Designing a minibinder for a blue copper domain protein

How does a small protein grip a surface where oily and charged side chains lie side by side? At this site, methionines and other nonpolar residues share a helix and nearby loops with histidines, arginines and many acidic residues. A binder has to cover the nonpolar surface while leaving the charges either partnered or in contact with water.

The target is a blue (type 1) copper domain-containing protein from Betaproteobacteria: MKTTLAWALLAWSASAAFAHGDAHKVNKPSFDASKVEQRVFGRAGDPRQVIRTIRLDMTDAFRFTPADITVKRGETVKFVVANRGKVLHEMVLGTTEDLKAHADMMRRFPDMEHADANMAHVKPGAKGEIVWQFTQAGEYQFACLLPGHYEAGMVGKVVVK

The starting design is a helical minibinder of 82 residues: NDRNAEILRMMFRYFLYYLRKARRNRIPFEKGRRELEEMREFFREYARERPGLSRRERREFRRLDRRMERELEEYRRRYGRQ

Structure prediction before any mutation:
């Protein structure tokens, strides 16, 4: 195969496709390790290295179930998050301070929609995916940052040991 | 202290994301200009309210702020009125 398909197409495009779950049928997503960014709470994960799938529900009670997750440092985890409610929800991974600053931005710029490897925006009745590698031990969060949802306590915890 | 640098980079990624969206979706120039300028001011206010930024974090702030300025200048030149 003279194509660079395996390496050139794997990066953030795959993450975006996973973030929208079943919204778009199509060409297989690809992951490109040379294009992912190392963050304080990890990095976009290689779908081929997923060793654990964690399923979560989001509800209009503004809650995640489960709300507490433990992973091992170095693990590549696939989150499959289902919106069981009637309003839009999302899952965004980050540090507590990242998510607080991000929520503040969403209140100031509510028309801004953003897709990134650490998040999934999930329409009512749909599912989304995040494939994430937790490269650093610590305590991190996931949250819905739609205006009002974070403040209502729509937050969960990831402990990386 | 990488915590503030991570947040500054996140704000910068949002600025770039909106900039690309404004170009691609042909958002009316005055709306796009105003929102980009407001996002940059939010970014600058965040940095001013953090007196504990390390020397490295302040350098990162200045680097990202200069990039925002260059992107705004290019946006105005390319899509603005004469």
């Amino acid at each position: 195969m003279k194509t660079t398909l395996a390496w050139a197409l794997l990066a953030w495009s795959a993450s975006a496709a996973f973030a929208h779950g079943d919204a778009h049928k199509v060409n297989k997503p690809s992951f490109d390790a040379s294009k992912v960014e190392q963050r304080v709470f990890g990095r976009a994960g290689d779908p081929r290295q997923v060793i654990r799938t964690i399923r979560l529900d989001m509800t209009d009670a503004f809650r995640f179930t489960p709300a507490d997750i433990t992973v091992k440092r170095g693990e590549t985890v696939k989150f499959v998050v289902a919106n069981r409610g009637k309003v839009l929800h999302e899952m965004v991974l980050g540090t507590t301070e990242d998510l607080k600053a991000h929520a503040d931005m969403m209140r100031r710029f509510p028309d801004m929609e953003h897709a990134d490897a650490n998040m999934a925006h999930v329409k009512p009745g749909a599912k989304g995916e995040i494939v994430w590698q937790f490269t650093q031990a610590g305590e991190y969060q996931f949250a819905c940052l739609l205006p009002g949802h974070y403040e209502a306590g729509m937050v969960g915890k990831v402990v990386v040991k | 202290n990488d915590r503030n640098a991570e947040i500054l980079r996140m704000m910068f990624r949002y600025f770039l994301y909106y900039l690309r969206k404004a170009r691609r979706n042909r958002i009316p120039f005055e709306k796009g200009r105003r929102e980009l300028e407001e996002m940059r001011e939010f970014f600058r206010e965040y940095a001013r309210e953090r007196p504990g930024l390390s020397r490295r974090e302040r350098r990162e702030f200045r680097r990202l702020d200069r990039r925002m300025e260059r992107e705004l200048e290019e946006y105005r030149r390319r899509y603005g009125r004469q």

All structures and binding effects here are inferred by computation, not observed in experiments. Each mutant is made from the best design so far, called the baseline, and compared with it. Edits are always to the binder.

1. What does R3V do at the start of the first helix? It is expected to help, and the mutant becomes the baseline. The arginine forms a salt bridge with target E97, whereas valine rests against that same glutamate. Elsewhere, binder R9 gains a salt bridge to target E37, and binder E45 loses its bridge to target R108. A compact nonpolar contact may serve better here than a flexible charge pair, though the other shifts could also contribute.

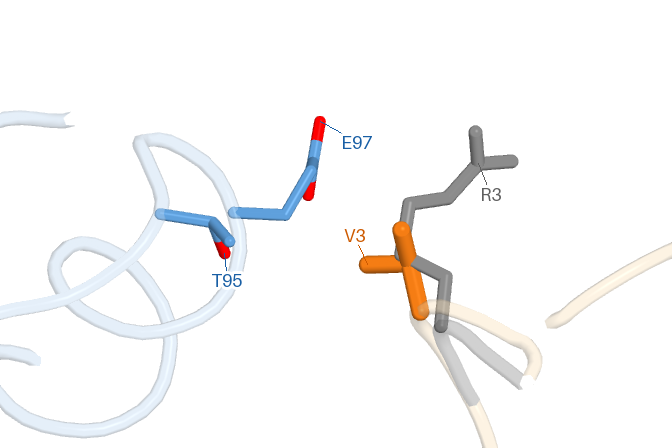
R3V beside target T95 and E97, with the old side chain in gray, the new one in orange and target residues in blue. Only one of the repeated predictions is pictured each time, with dashes for its possible hydrogen bonds; some don't hold up in repeat predictions, and the text doesn't count them.

2. How does F42L fare in the second helix? This edit is expected to hurt badly, so the baseline stands. The phenylalanine lies against target D104, M105, R108 and F109, and with leucine the binder cannot be placed reliably. Leucine is still nonpolar, which suggests that the ring's size and flat face matter.

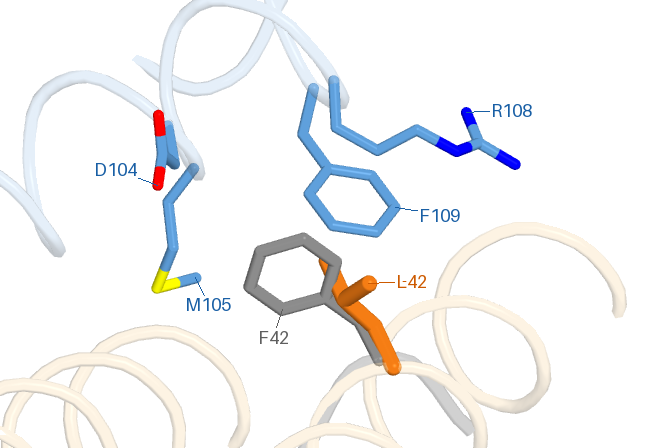
F42L, laid onto the earlier design's pose, with target D104, M105, R108 and F109.

3. What about K21T, farther along the first helix? It is expected to hurt greatly and is dropped. The lysine touches target T4 and donates a hydrogen bond to the backbone of target D111, while the mutant has no dependable binding position. Threonine is probably too short to reach that backbone, and its branching also suits a helix less well.

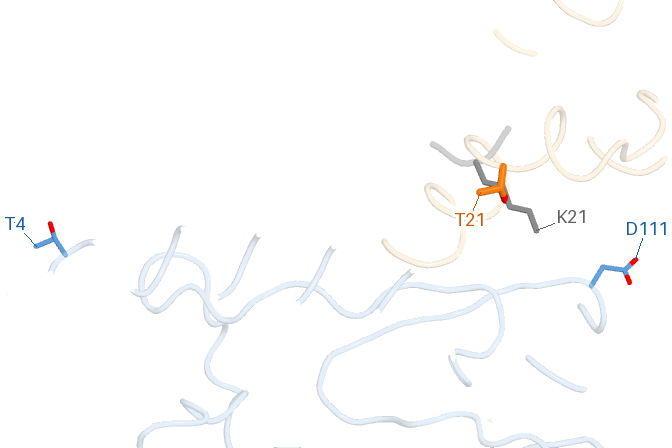
K21T with target T4 and D111.

4. What happens with F42Q, a polar side chain in place of the ring? The edit is expected to hurt severely, and phenylalanine stays. The binder is modelled in a different pose, where glutamine touches target V87 and H149 and hydrogen-bonds to the latter. The ring's patch around target M105 and F109 thus seems to need a broad nonpolar face that neither leucine nor glutamine supplies.

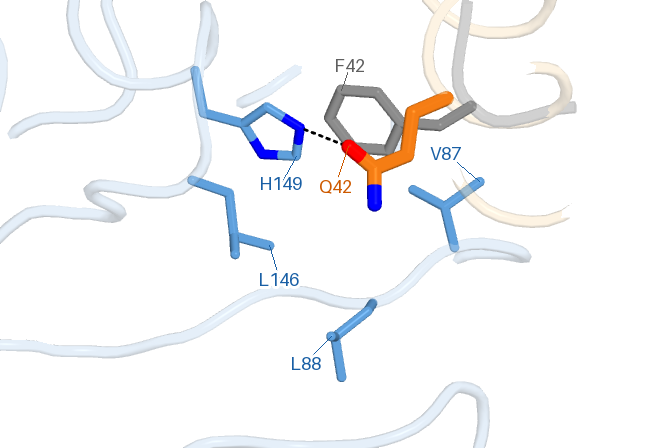
F42Q, with the old binder laid onto the new pose, near target V87, L88, L146 and H149.

5. What comes of pairing M10I in the first helix with E35W in the second? Together they are expected to hurt a great deal, and neither is kept. In the baseline, binder M10 nestles against target A101, H102 and M105, while binder E35 only grazes target F109 and M112. The mutant's placement is uncertain. Branched isoleucine may fit poorly where methionine can flex, or tryptophan may crowd the interface, but the two effects cannot be separated.

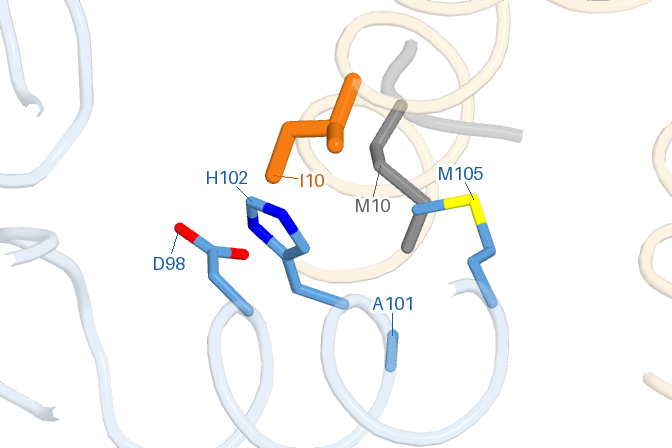
M10I with target D98, A101, H102 and M105.

6. And Y14F with L16K, both in the first helix? The pair is expected to help and is carried forward. Phenylalanine gives up tyrosine's hydrogen bond to target H102 but still contacts H102, M105, M106, M112 and H114. Binder position 16 has no lasting target contact before or after. Salt bridges from binder R9 to target E37 and from binder R50 to target E97 disappear. The methionine-rich patch may prefer a ring without a hydroxyl, or lysine may suit position 16 better, so neither edit alone earns the credit.

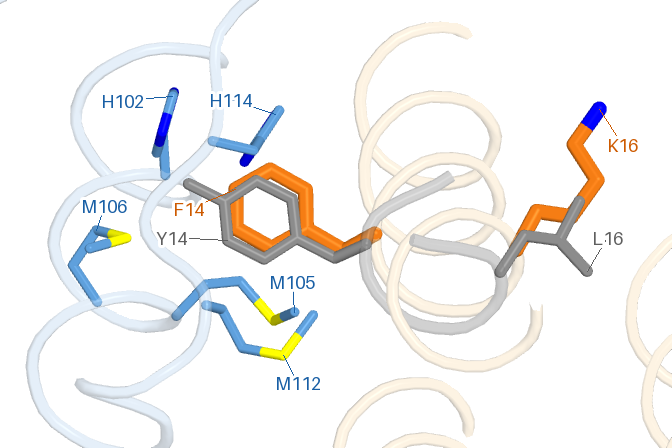
Y14F and L16K, with target H102, M105, M106, M112 and H114.

7. What follows if that ring gives way to leucine, in F14L? This is expected to hurt, so F14 remains. Leucine keeps the contacts with target H102, M105, M112 and H114 but no longer reaches M106, and binder Y18 loses touch with target M112. The smaller side chain probably fills this space less completely.

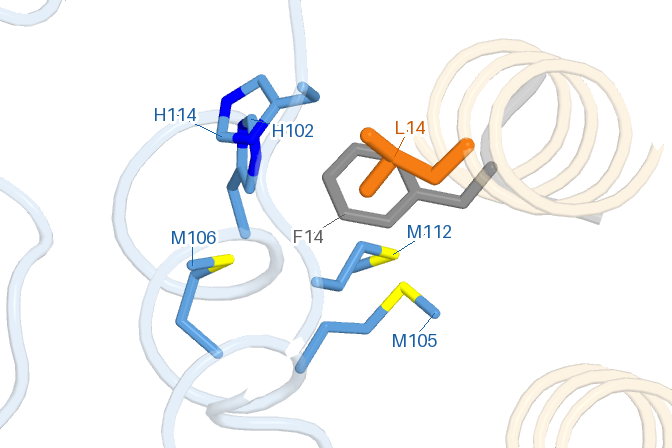
F14L among target H102, M105, M106, M112 and H114.

8. How does the second helix take M39Y? Little change is expected, and the baseline keeps its methionine. Tyrosine retains the contacts with target F109 and M112 and adds M105. Binder K31 gains a salt bridge to target D111, but binder F42 loses contact with target D104. The gains and the loss may roughly cancel.

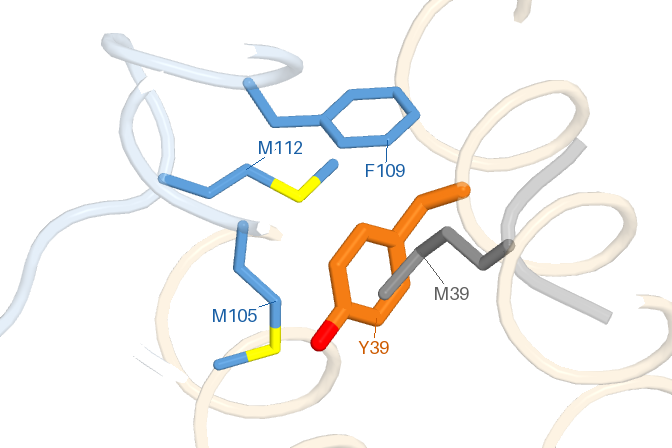
M39Y with target M105, F109 and M112.

9. What is the effect of E6D, which shortens an acidic side chain in the first helix? The edit is expected to help and joins the baseline. Glutamate lies against target R39 and V40, but close to the negative charge of target D98. Aspartate still touches R39 and accepts a hydrogen bond from the V40 backbone. The shorter reach plausibly gives the carboxylate a partner while easing repulsion.

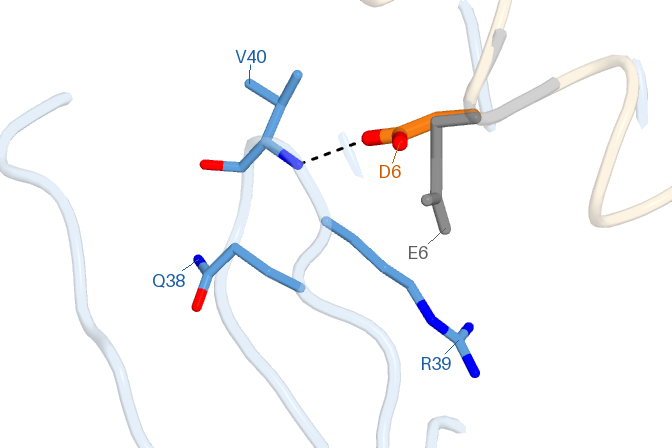
E6D, with the old binder laid onto the new pose, beside target Q38, R39 and V40.

10. What does R50K do in a binder loop? It is expected to make little difference and is not adopted. Arginine forms a salt bridge with target E97 in the current baseline, whereas lysine finds no regular partner. Meanwhile, binder D6 gains packing against target V40, and binder R9 pairs with target E37 again. Either these compensate or the loop's bridge contributes little.

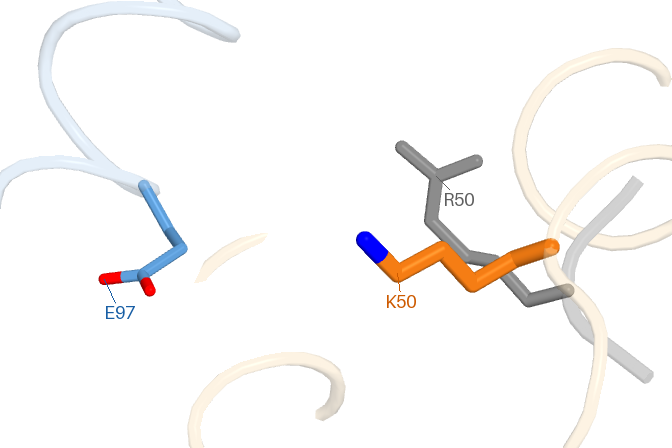
R50K with target E97.

11. How about I7V, which trims a carbon from a first-helix side chain? It is expected to help, giving a new baseline. Isoleucine touches target E97, D98 and A101, and valine keeps only the acidic neighbors. However, binder D6 now packs against target V40, and binder M10 against target M105. Less bulk may let the helix settle more snugly.

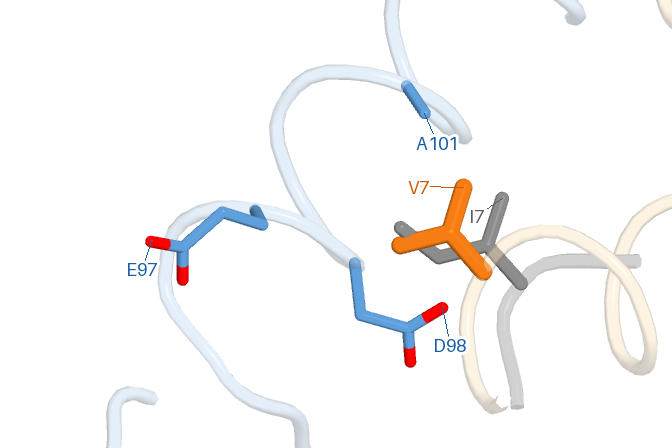
I7V with target E97, D98 and A101.

12. What happens at the binder's very tip with N1S? The expected effect is neutral, and the baseline is unchanged. Neither asparagine nor serine stays in contact with the target, which probably explains the indifference.

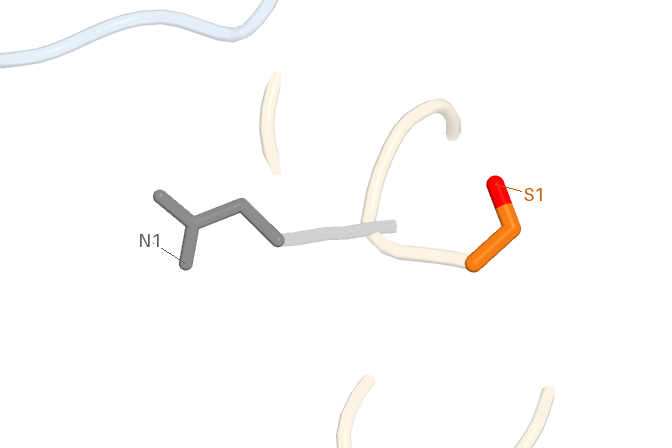
N1S, with the old binder laid onto the new pose and no target residue near enough to draw.

13. And N4H, early in the first helix? It is expected neither to help nor to hurt, so asparagine stays. That residue has no persistent target contact, and histidine merely brushes target E97, apparently too lightly to matter.

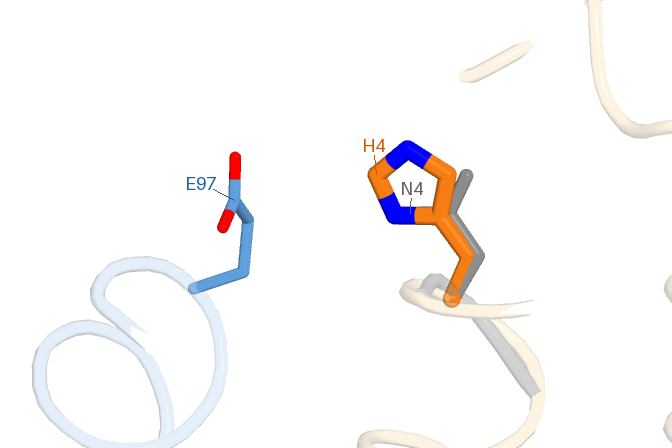
N4H, with the old binder laid onto the new pose, near target E97.

14. What results from D6I, which exchanges a charge for a nonpolar branch? It is expected to hurt sharply and is discarded. Isoleucine still touches target V40, but loses the hydrogen bond to its backbone and the contact with target R39. Taken with the glutamate result, this suggests that both acidity and short reach count here.

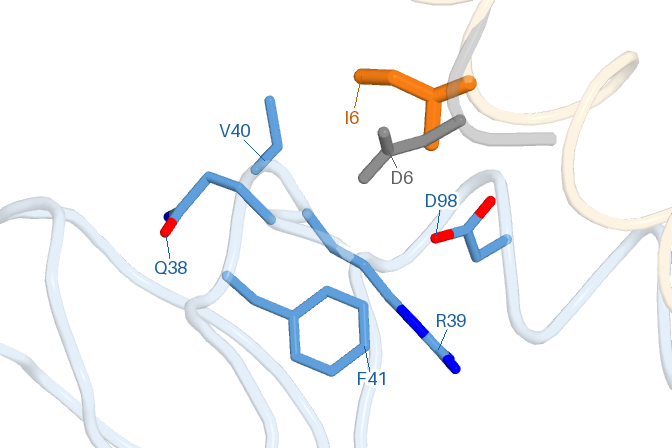
D6I with target Q38, R39, V40, F41 and D98.

15. How do M10E and R13E fare together in the first helix? They are expected to hurt heavily, and both are left behind. Binder position 10 trades its packing against target A101, H102 and M105 for a salt bridge with target R39, and sits near the like charge of target D116. Binder position 13 loses its salt bridges to target E37 and D116 and makes no steady contact in their place. Lost packing, lost pairing and repulsion are all plausible causes, with neither edit isolated.

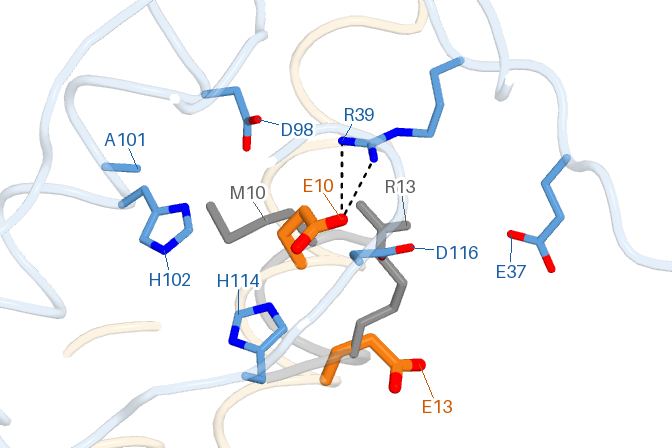
M10E and R13E, with target E37, R39, D98, A101, H102, H114 and D116.

16. What does removing a first-helix hydroxyl with Y18F do? Binding is expected to stay about the same, and tyrosine is retained. Either ring leans on target M112, so the hydroxyl appears to add little.

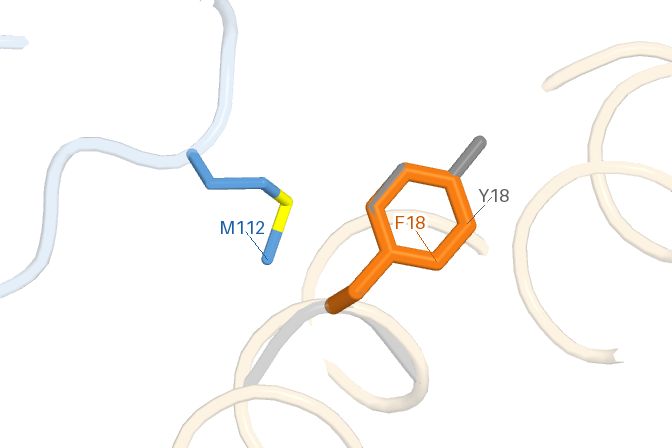
Y18F, with the old binder laid onto the new pose, beside target M112.

The best design overall is mutant 11, which carries R3V, E6D, I7V, Y14F and L16K. It is predicted to bind far better than the starting design, and its interface is modelled with confidence.

Its sequence is: NDVNADVLRMMFRFFKYYLRKARRNRIPFEKGRRELEEMREFFREYARERPGLSRRERREFRRLDRRMERELEEYRRRYGRQ

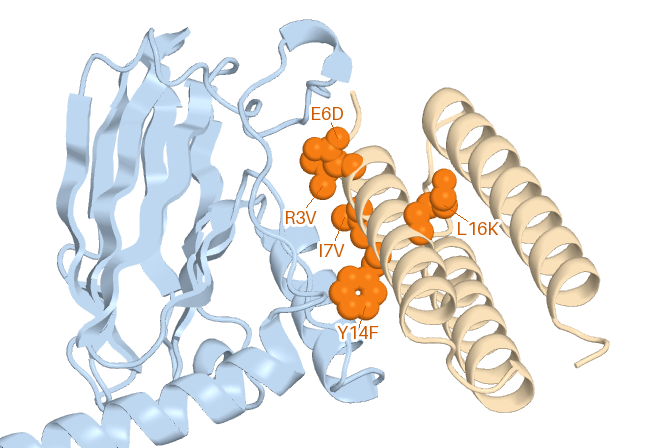
The final complex, with the target in pale blue, the binder in pale orange and the side chains that differ from the start as orange spheres.

So what does this target want from a binder? The predictions favor nonpolar cover over target M105, F109 and M112, supplied by binder M10, M11, F14, Y18, M39 and F42. Phenylalanine is preferred to leucine at binder positions 14 and 42, while position 18 accepts either ring tried and position 39 accepts methionine or tyrosine. Near target E97, compact valines are favored at binder positions 3 and 7.

Around that core, the predictions favor polar side chains of suitable reach: a short acid at binder position 6 for the backbone of target V40, and a long lysine at position 21 for the backbone of target D111. Binder R13 pairs with target E37 and D116, although it, like M10, is never edited alone. The changes to avoid are removing the rings at 14 and 42, shortening the lysine at 21, making position 6 nonpolar, making 10 and 13 acidic together, and combining M10I with E35W.